Designing a minibinder against sirohydrochlorin cobaltochelatase

The target is sirohydrochlorin cobaltochelatase, an enzyme that inserts cobalt into a precursor of vitamin B12.

Target sequence: MSDVIVLAMHGAPPTDFPPQEIGELFMLHMRLEHVAGPERAALEGRFAALDARVRAWPRTPQNDPFNAGSLDLAAHLERLTGLPVIVGFNEFCAPSLDEALDRAAATSADRVVVVTPMVTRGGEHSEIDIPAAIRRAGERHPQTAFVYAWPYGIGAVAHFLAGQVRLATTASLSTKTLE

Starting minibinder, 69 residues: SREFLKGAEFLDEFDLGEGRYLALYRRDGRAIFVLRDDEDAFPISFERSIELLRIHGLADKIPEVERAQ

The predicted pose of the binder on its target:
């Protein structure tokens, strides 16, 4: 059984992209949710062109620390699991979730396992966007098994965070006491 | 359409440039964040509001938006 991981990230706009065009992107997105009929196609075209430009915009740790953090998390996950990890982004960055899932299926893996850093329930990204992308990928790749390894046990999440609190309070106490 | 703002109290708005604004309203004790221009107005999430402020160089306005939340 060969497995591939898709790390599903939300994505962030790069900080050096023209801000007026990000404003336009958000406005186009909202209009598309409310427009039907023949004028919709022109709005879809404008949105798609602008969205593609944003996703293709070069990323650095300076203009998109979220992208850099996503790649860093993927590298750590790859080392810990011994499995290939492909990062996909819901918005703003390439590759998209759909592209990442397609690439994962193309590796001839028996199973694609999808994870996300969203540790709590209730968010649109984890509850709606990721499952929708997985459903679409399953339709395109009926021979590939897609597994959404989410939600996480909240007790396990709390245990991890409690450890972080202990590290921060121990480090802070040691620093203050020794200074 | 701005029917979703019926009865809402206007709190403030921020100029995003090129005729676009982030506007803040309150109705029934709840904040409503609005992305608008001269033609349309849409409710948006708190997270989108913060993102727009940062991108447009208005990060100093974030505490006001947080207080309206």
């Amino acid at each position: 059984m060969s497995d591939v991981i898709v790390l599903a990230m939300h994505g962030a706009p790069p900080t050096d992209f023209p801000p007026q065009e990000i404003g336009e992107l958000f406005m186009l997105h909202m209009r598309l949710e409310h427009v039907a009929g023949p004028e919709r196609a022109a709005l879809e075209g404008r949105f798609a062109a602008l969205d593609a430009r944003v996703r293709a915009w070069p990323r650095t740790p300076q203009n998109d620390p979220f992208n850099a953090g996503s790649l860093d998390l993927a590298a750590h996950l790859e080392r810990l699991t011994g499995l290939p990890v492909i990062v996909g982004f819901n918005e703003f960055c390439a590759p998209s979730l759909d592209e990442a899932l397609d690439r994962a299926a193309a590796t001839s893996a028996d199973r694609v396992v999808v994870v996300t850093p969203m540790v709590t329930r209730g968010g649109e990204h984890s509850e709606i966007d990721i499952p929708a992308a997985i459903r679409r990928a399953g339709e395109r790749h009926p021979q590939t098994a897609f597994v959404y390894a989410w939600p996480y046990g909240i007790g396990a999440v709390a245990h991890f965070l409690a450890g972080q609190v202990r590290l921060a309070t121990t480090a802070s106490l040691s620093t203050k006491t020794l200074e | 359409s701005r029917e979703f703002l019926k009865g809402a109290e206007f709190l403030d708005e921020f100029d995003l440039g090129e005729g676009r604004y982030l506007a803040l309203y309150r109705r029934d004790g709840r904040a409503i964040f609005v992305l608008r221009d001269d033609e349309d107005a849409f409710p948006i999430s708190f997270e989108r509001s913060i993102e727009l402020l940062r991108i447009h160089g208005l990060a100093d306005k974030i505490p006001e938006v947080e207080r309206a939340q």

The site on the target is largely helical. It runs from P19 and Q20 through I22, G23, E24, F26, M27 and M30 to R31 and H34, with E124 in another helix and P13, P14, T15, E91 and F92 in loops. All structures and changes in binding described here are predictions, and none has been measured.

Each design makes one or more substitutions in the binder and is compared with the parent sequence, meaning the best design up to that point.

1. What does L16→R do in the binder's first strand? The design comes out far behind in the prediction. L16 hydrogen-bonds to target Q20 through its backbone, and with arginine the binder has no reliable placement. Arginine has the same backbone groups, so that bond alone does not explain the loss.

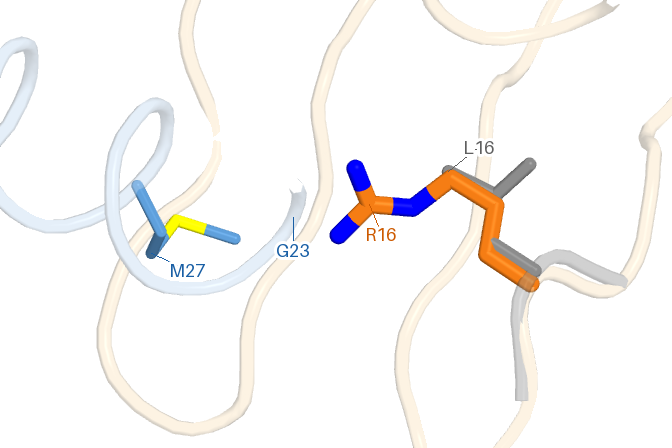
L16→R overlaid on the parent's pose near target G23 and M27, with the old side chain gray, the new one orange and target residues blue, as in every close-up. These views use one predicted model apiece and draw its polar contacts as dashes; the text goes by what most predictions agree on, which may be fewer bonds.

2. How does F42→Q fare in the fourth strand? It falls far behind the parent sequence. The phenylalanine ring rests against target M27, M30, R31 and H34, whereas the glutamine design yields no convincing complex. A flexible polar amide is probably a poor substitute for a broad ring over the methionines.

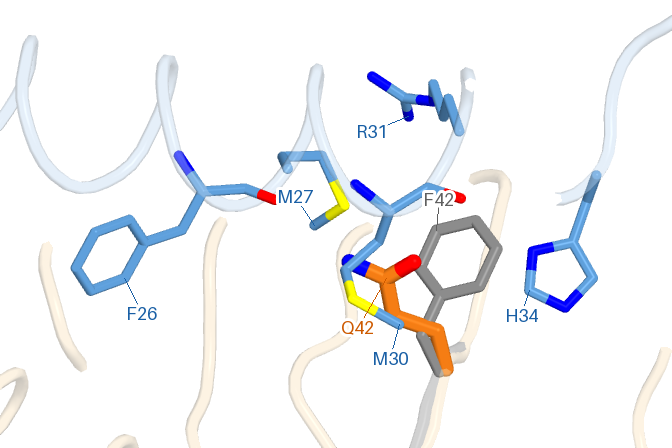
F42→Q overlaid on the parent's pose, with target F26, M27, M30, R31 and H34.

3. What follows from F42→V + R48→V? The prediction puts the pair far behind. Besides the ring at 42, it removes an arginine in the binder's helix that lies against target F26 and forms a salt bridge with target E91. No dependable binding mode remains. Valine may be too short for either role, but the two effects cannot be separated.

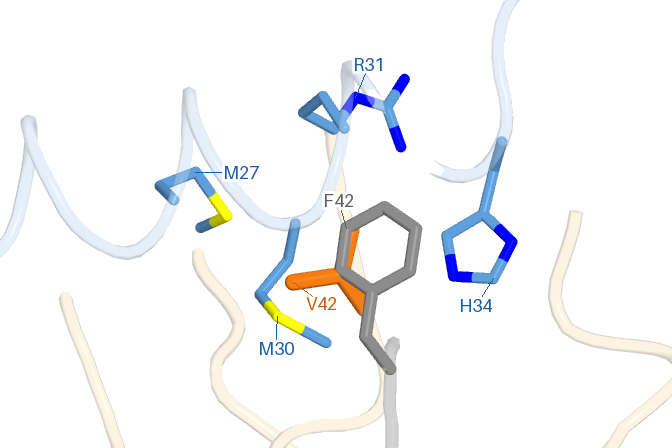
F42→V beside target M27, M30, R31 and H34.

4. Where does I55→N, in the helix, leave the design? Far behind in the prediction. I55 nestles against target P13, P19 and I22, and with asparagine the binder's position becomes uncertain. These nonpolar side chains presumably offer an amide little in return for the water it must shed.

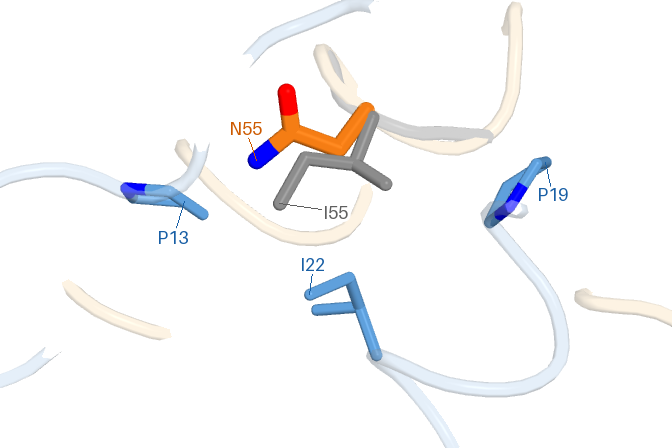
I55→N superimposed on the parent's pose, with target P13, P19 and I22.

5. How does L35→F in the third strand compare? It trails by a wide margin. L35 sits against target F26 and M27, and the phenylalanine design finds no clear seat on the target. Both side chains are hydrophobic, which suggests that size or shape matters here.

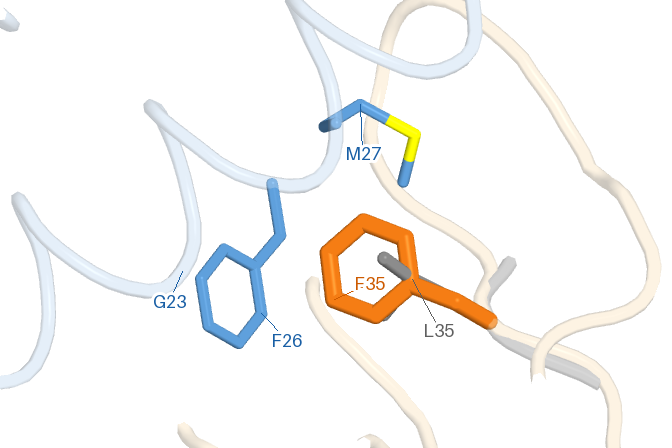
L35→F overlaid on the parent's pose, with target G23, F26 and M27.

6. What happens with L52→W in the helix? This design comes out far behind. The leucine contacts target F26, but the tryptophan design cannot be placed with confidence. Although aromatic rings can pair well, the bulky indole may not fit the space that leucine occupies.

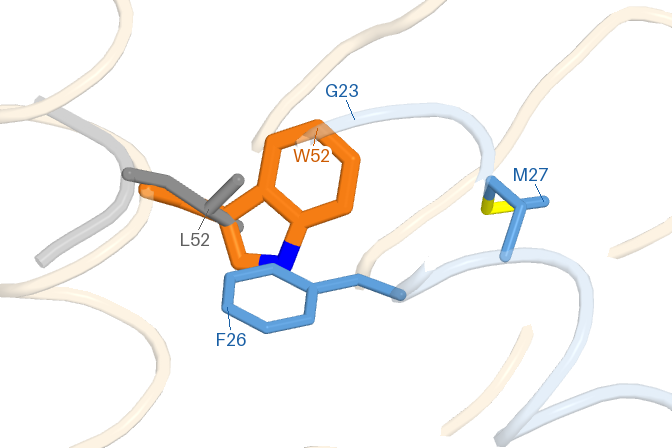
L52→W beside target G23, F26 and M27.

7. What is the effect of E18→W + F42→Y? Together they land far behind in the prediction. The loop residue E18 lies against target Q20, and F42 covers the patch around target M27 and M30; afterwards there is no trustworthy arrangement to inspect. The bulk at 18, the added hydroxyl at 42 or both could be responsible.

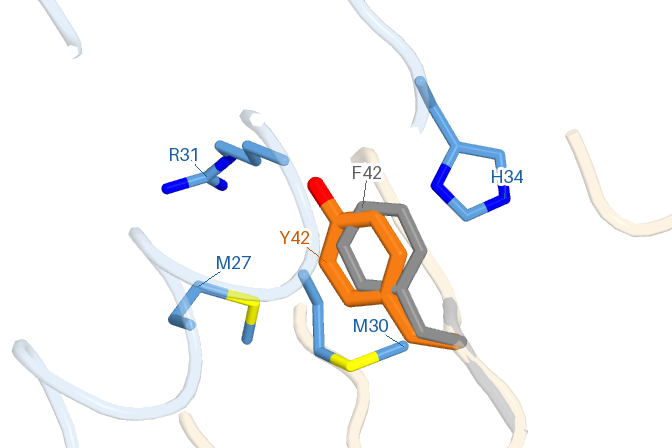
F42→Y superimposed on the parent's pose, with target M27, M30, R31 and H34.

8. How does L16→F fare? It comes out behind the parent sequence. F16 keeps the backbone hydrogen bond to target Q20, but binder H56 loses its bond to the backbone of target P19. Since arginine also does poorly at 16, this side chain may act indirectly, by influencing how the binder folds or sits.

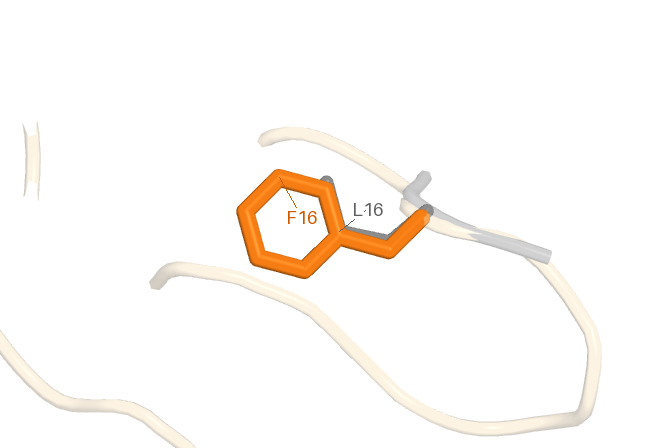
L16→F, with no target residue near enough to be drawn.

9. What comes of E18→D + R20→L? The design is about level in the prediction, and the parent sequence is retained. D18 still touches target Q20. In the second strand, L20 keeps arginine's contacts with target G23 and M27 but gives up the one with E24 and the hydrogen bonds to Q20. Binder E51 also slips off target F26. The arginine's polar bonds therefore seem dispensable, at least alongside D18.

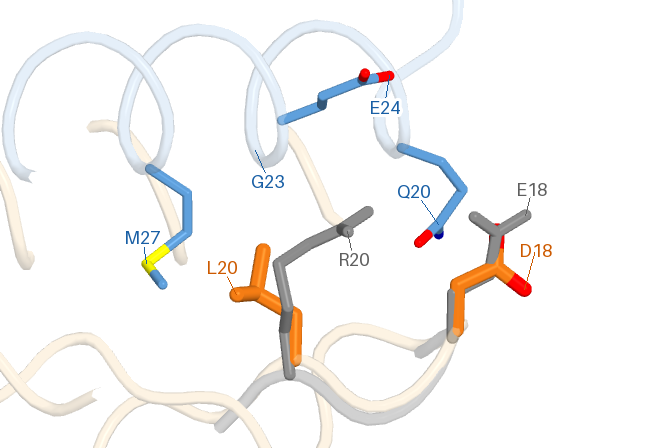
E18→D + R20→L beside target Q20, G23, E24 and M27.

10. What does R36→W do in the third strand? It drops the design far behind. R36 only grazes target M27, yet with tryptophan no well-defined complex emerges. So faint a contact does not explain the result, and an effect on the binder's own structure is possible.

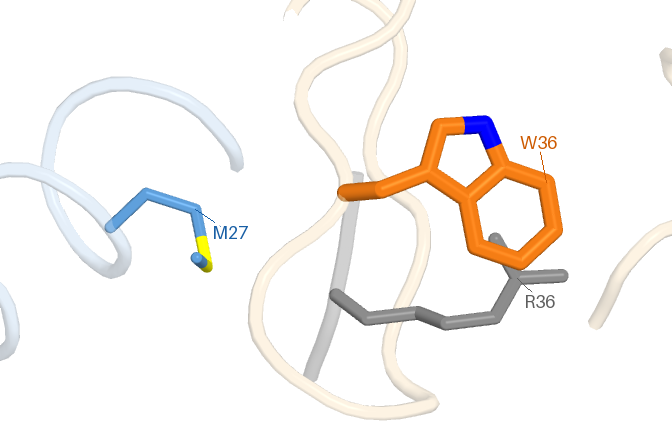
R36→W beside target M27.

11. Where does L52→K stand? The prediction places it far behind. Leucine's contact with target F26 gives way to an unresolved binding mode. Lysine would probably bring a charge into a nonpolar spot, and together with the tryptophan result this points to a need for a moderately sized hydrophobic residue.

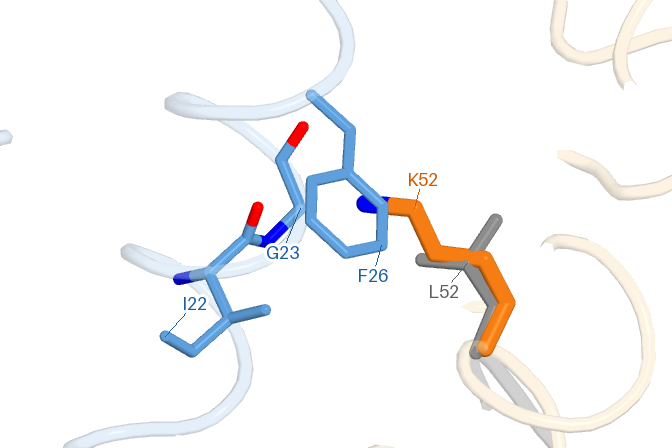
L52→K overlaid on the parent's pose, with target I22, G23 and F26.

12. How does L35→K turn out? It finishes far behind the parent sequence. Leucine lies against target F26 and M27, while the lysine design has no credible docking position. Burying a charge there is likely costly, and phenylalanine has already suggested that being nonpolar is insufficient without a matching shape.

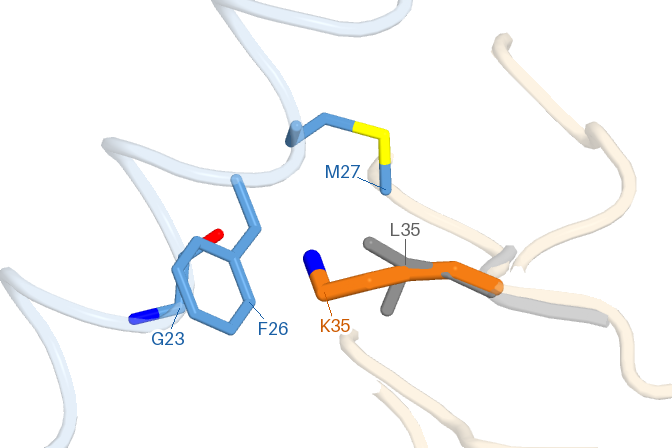
L35→K superimposed on the parent's pose, with target G23, F26 and M27.

13. What results from the loop substitution D37→R? The design comes out far behind in the prediction. D37 touches target M27 and, like binder D40, forms a salt bridge with target R31. With arginine, the complex is no longer reliably modelled. Reversing the charge plausibly turns attraction to R31 into repulsion.

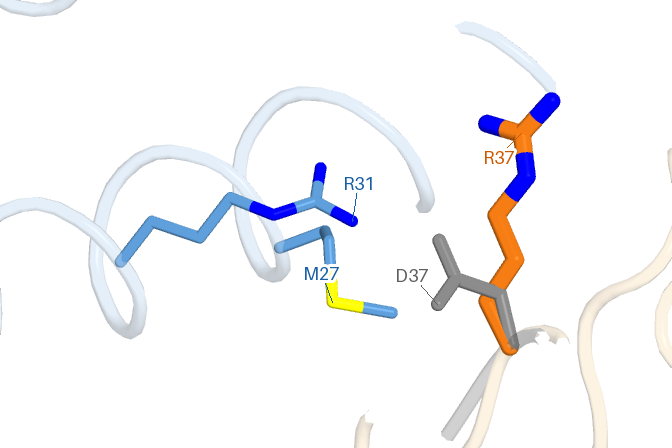
D37→R overlaid on the parent's pose, with target M27 and R31.

14. What does H56→F do in the helix? It comes out ahead in the prediction, and this design becomes the parent sequence. Histidine touches target P19 and hydrogen-bonds to its backbone. Phenylalanine cannot make that bond, but it spreads across target P19, Q20 and G23. Elsewhere, binder I55 gains contact with target F26, and binder R20 loses a hydrogen bond to target Q20. Glycine leaves the target helix exposed at position 23, and covering that surface with a nonpolar ring appears to outweigh the lost bonds.

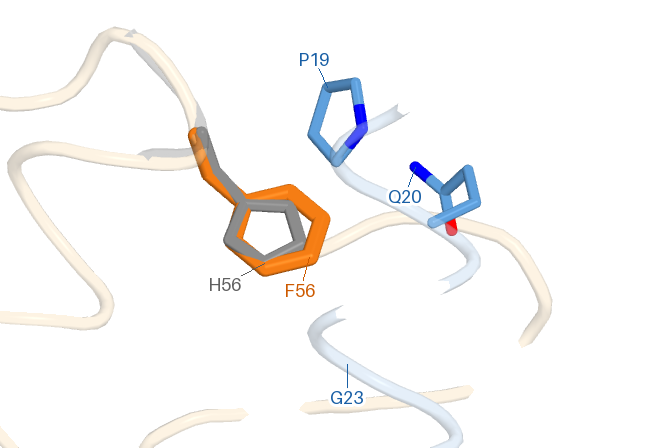
H56→F beside target P19, Q20 and G23.

15. How does F10→K + S45→K fare? The pair moves ahead, and both substitutions join F56 in the parent sequence. Position 10, in the first strand, has no lasting contact with the target before or after. S45, in a loop, has none either, but the longer, positive K45 forms a salt bridge with target E124. That bridge is a plausible source of the gain, though neither substitution is tested alone.

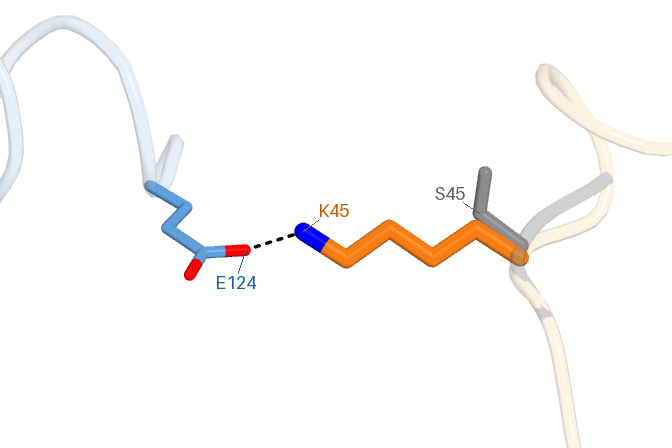
S45→K beside target E124.

16. What happens with F42→L? The design comes out far behind the new parent sequence. Leucine touches the same target residues as phenylalanine, namely M27, M30, R31 and H34, so the identity of the partners does not explain the gap. A flat ring may cover them more fully, which would fit the poor showing of the designs with glutamine or valine here. Tyrosine keeps the ring but adds a hydroxyl, and is seen only with another substitution.

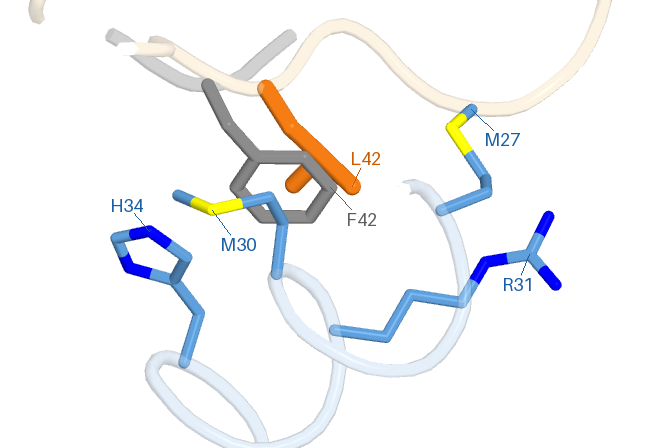
F42→L beside target M27, M30, R31 and H34.

17. Where does G17→Q + L35→P leave the binder? It ends up far behind in the prediction. G17, in the first strand, brushes target Q20, whereas Q17 holds no steady contact. P35 keeps target M27 but loses F26. Binder L16 and R20 lose their backbone-mediated hydrogen bonds with target Q20, and R20 leaves target G23, although binder E51 gains contact with target F26. Proline may distort its strand, and replacing glycine may restrict the backbone, so either could shift the sheet.

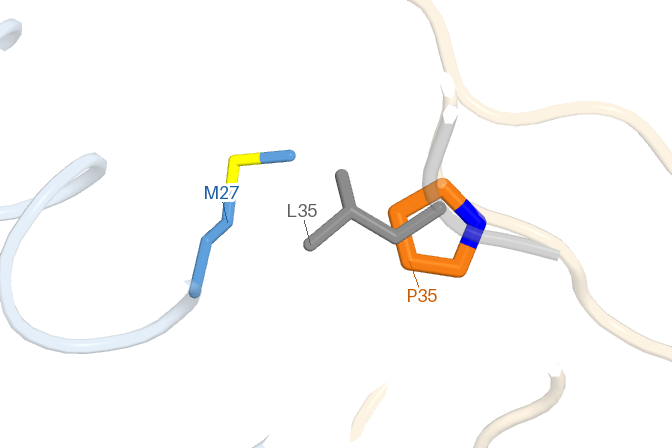
L35→P beside target M27, with the parent binder overlaid on the new pose.

18. What is the effect of E51→M in the helix? The design comes out ahead and is carried forward. In the parent sequence, E51 only skims target P13, F26 and F92, while methionine settles against all of them. Binder I55 gives up its contact with target F26. A flexible, uncharged side chain probably suits this cluster of proline and aromatic rings better than a carboxylate does.

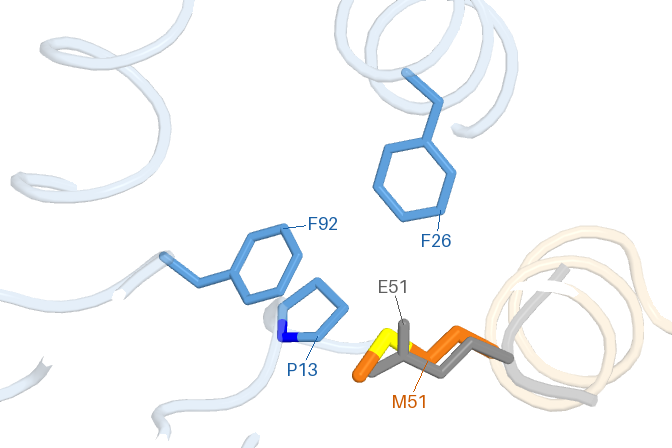
E51→M beside target P13, F26 and F92.

The best design overall carries F10→K + S45→K + E51→M + H56→F. It comes out far ahead of the starting binder in the prediction, and its interface is modelled with confidence.

Final sequence: SREFLKGAEKLDEFDLGEGRYLALYRRDGRAIFVLRDDEDAFPIKFERSIMLLRIFGLADKIPEVERAQ

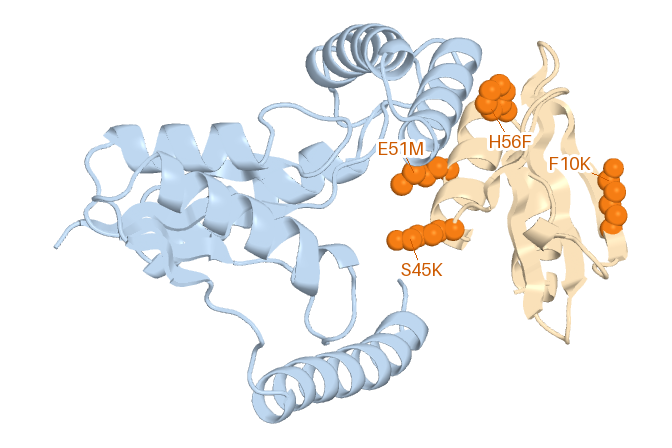
The whole final complex, with the target pale blue, the binder pale orange and the side chains that differ from the start as orange spheres.

Against this target, the predictions favor a closely fitted nonpolar core. On the binder's sheet, that means leucine at 35 against target F26 and M27, and phenylalanine at 42 over target M27, M30, R31 and H34. On the binder's helix, they favor methionine at 51 against target P13, F26 and F92, leucine at 52 against target F26, isoleucine at 55 against target P13, P19 and I22, and phenylalanine at 56 across target P19, Q20 and G23.

Around that core, the favored design pairs opposite charges: binder D37 and D40 with target R31, binder R48 with target E91, and binder K45, introduced together with K10, with target E124. Binder L16 and R36 are best retained despite little side-chain contact, while positions 18 and 20 tolerate aspartate and leucine as a pair.

The predictions disfavor polar or charged replacements in the core, large rings at 35 or 52, a positive charge at 37, and proline at 35 combined with glutamine at 17. Every design that replaces the binder's F42 falls far behind, even when the new side chain is hydrophobic and reaches the same target residues.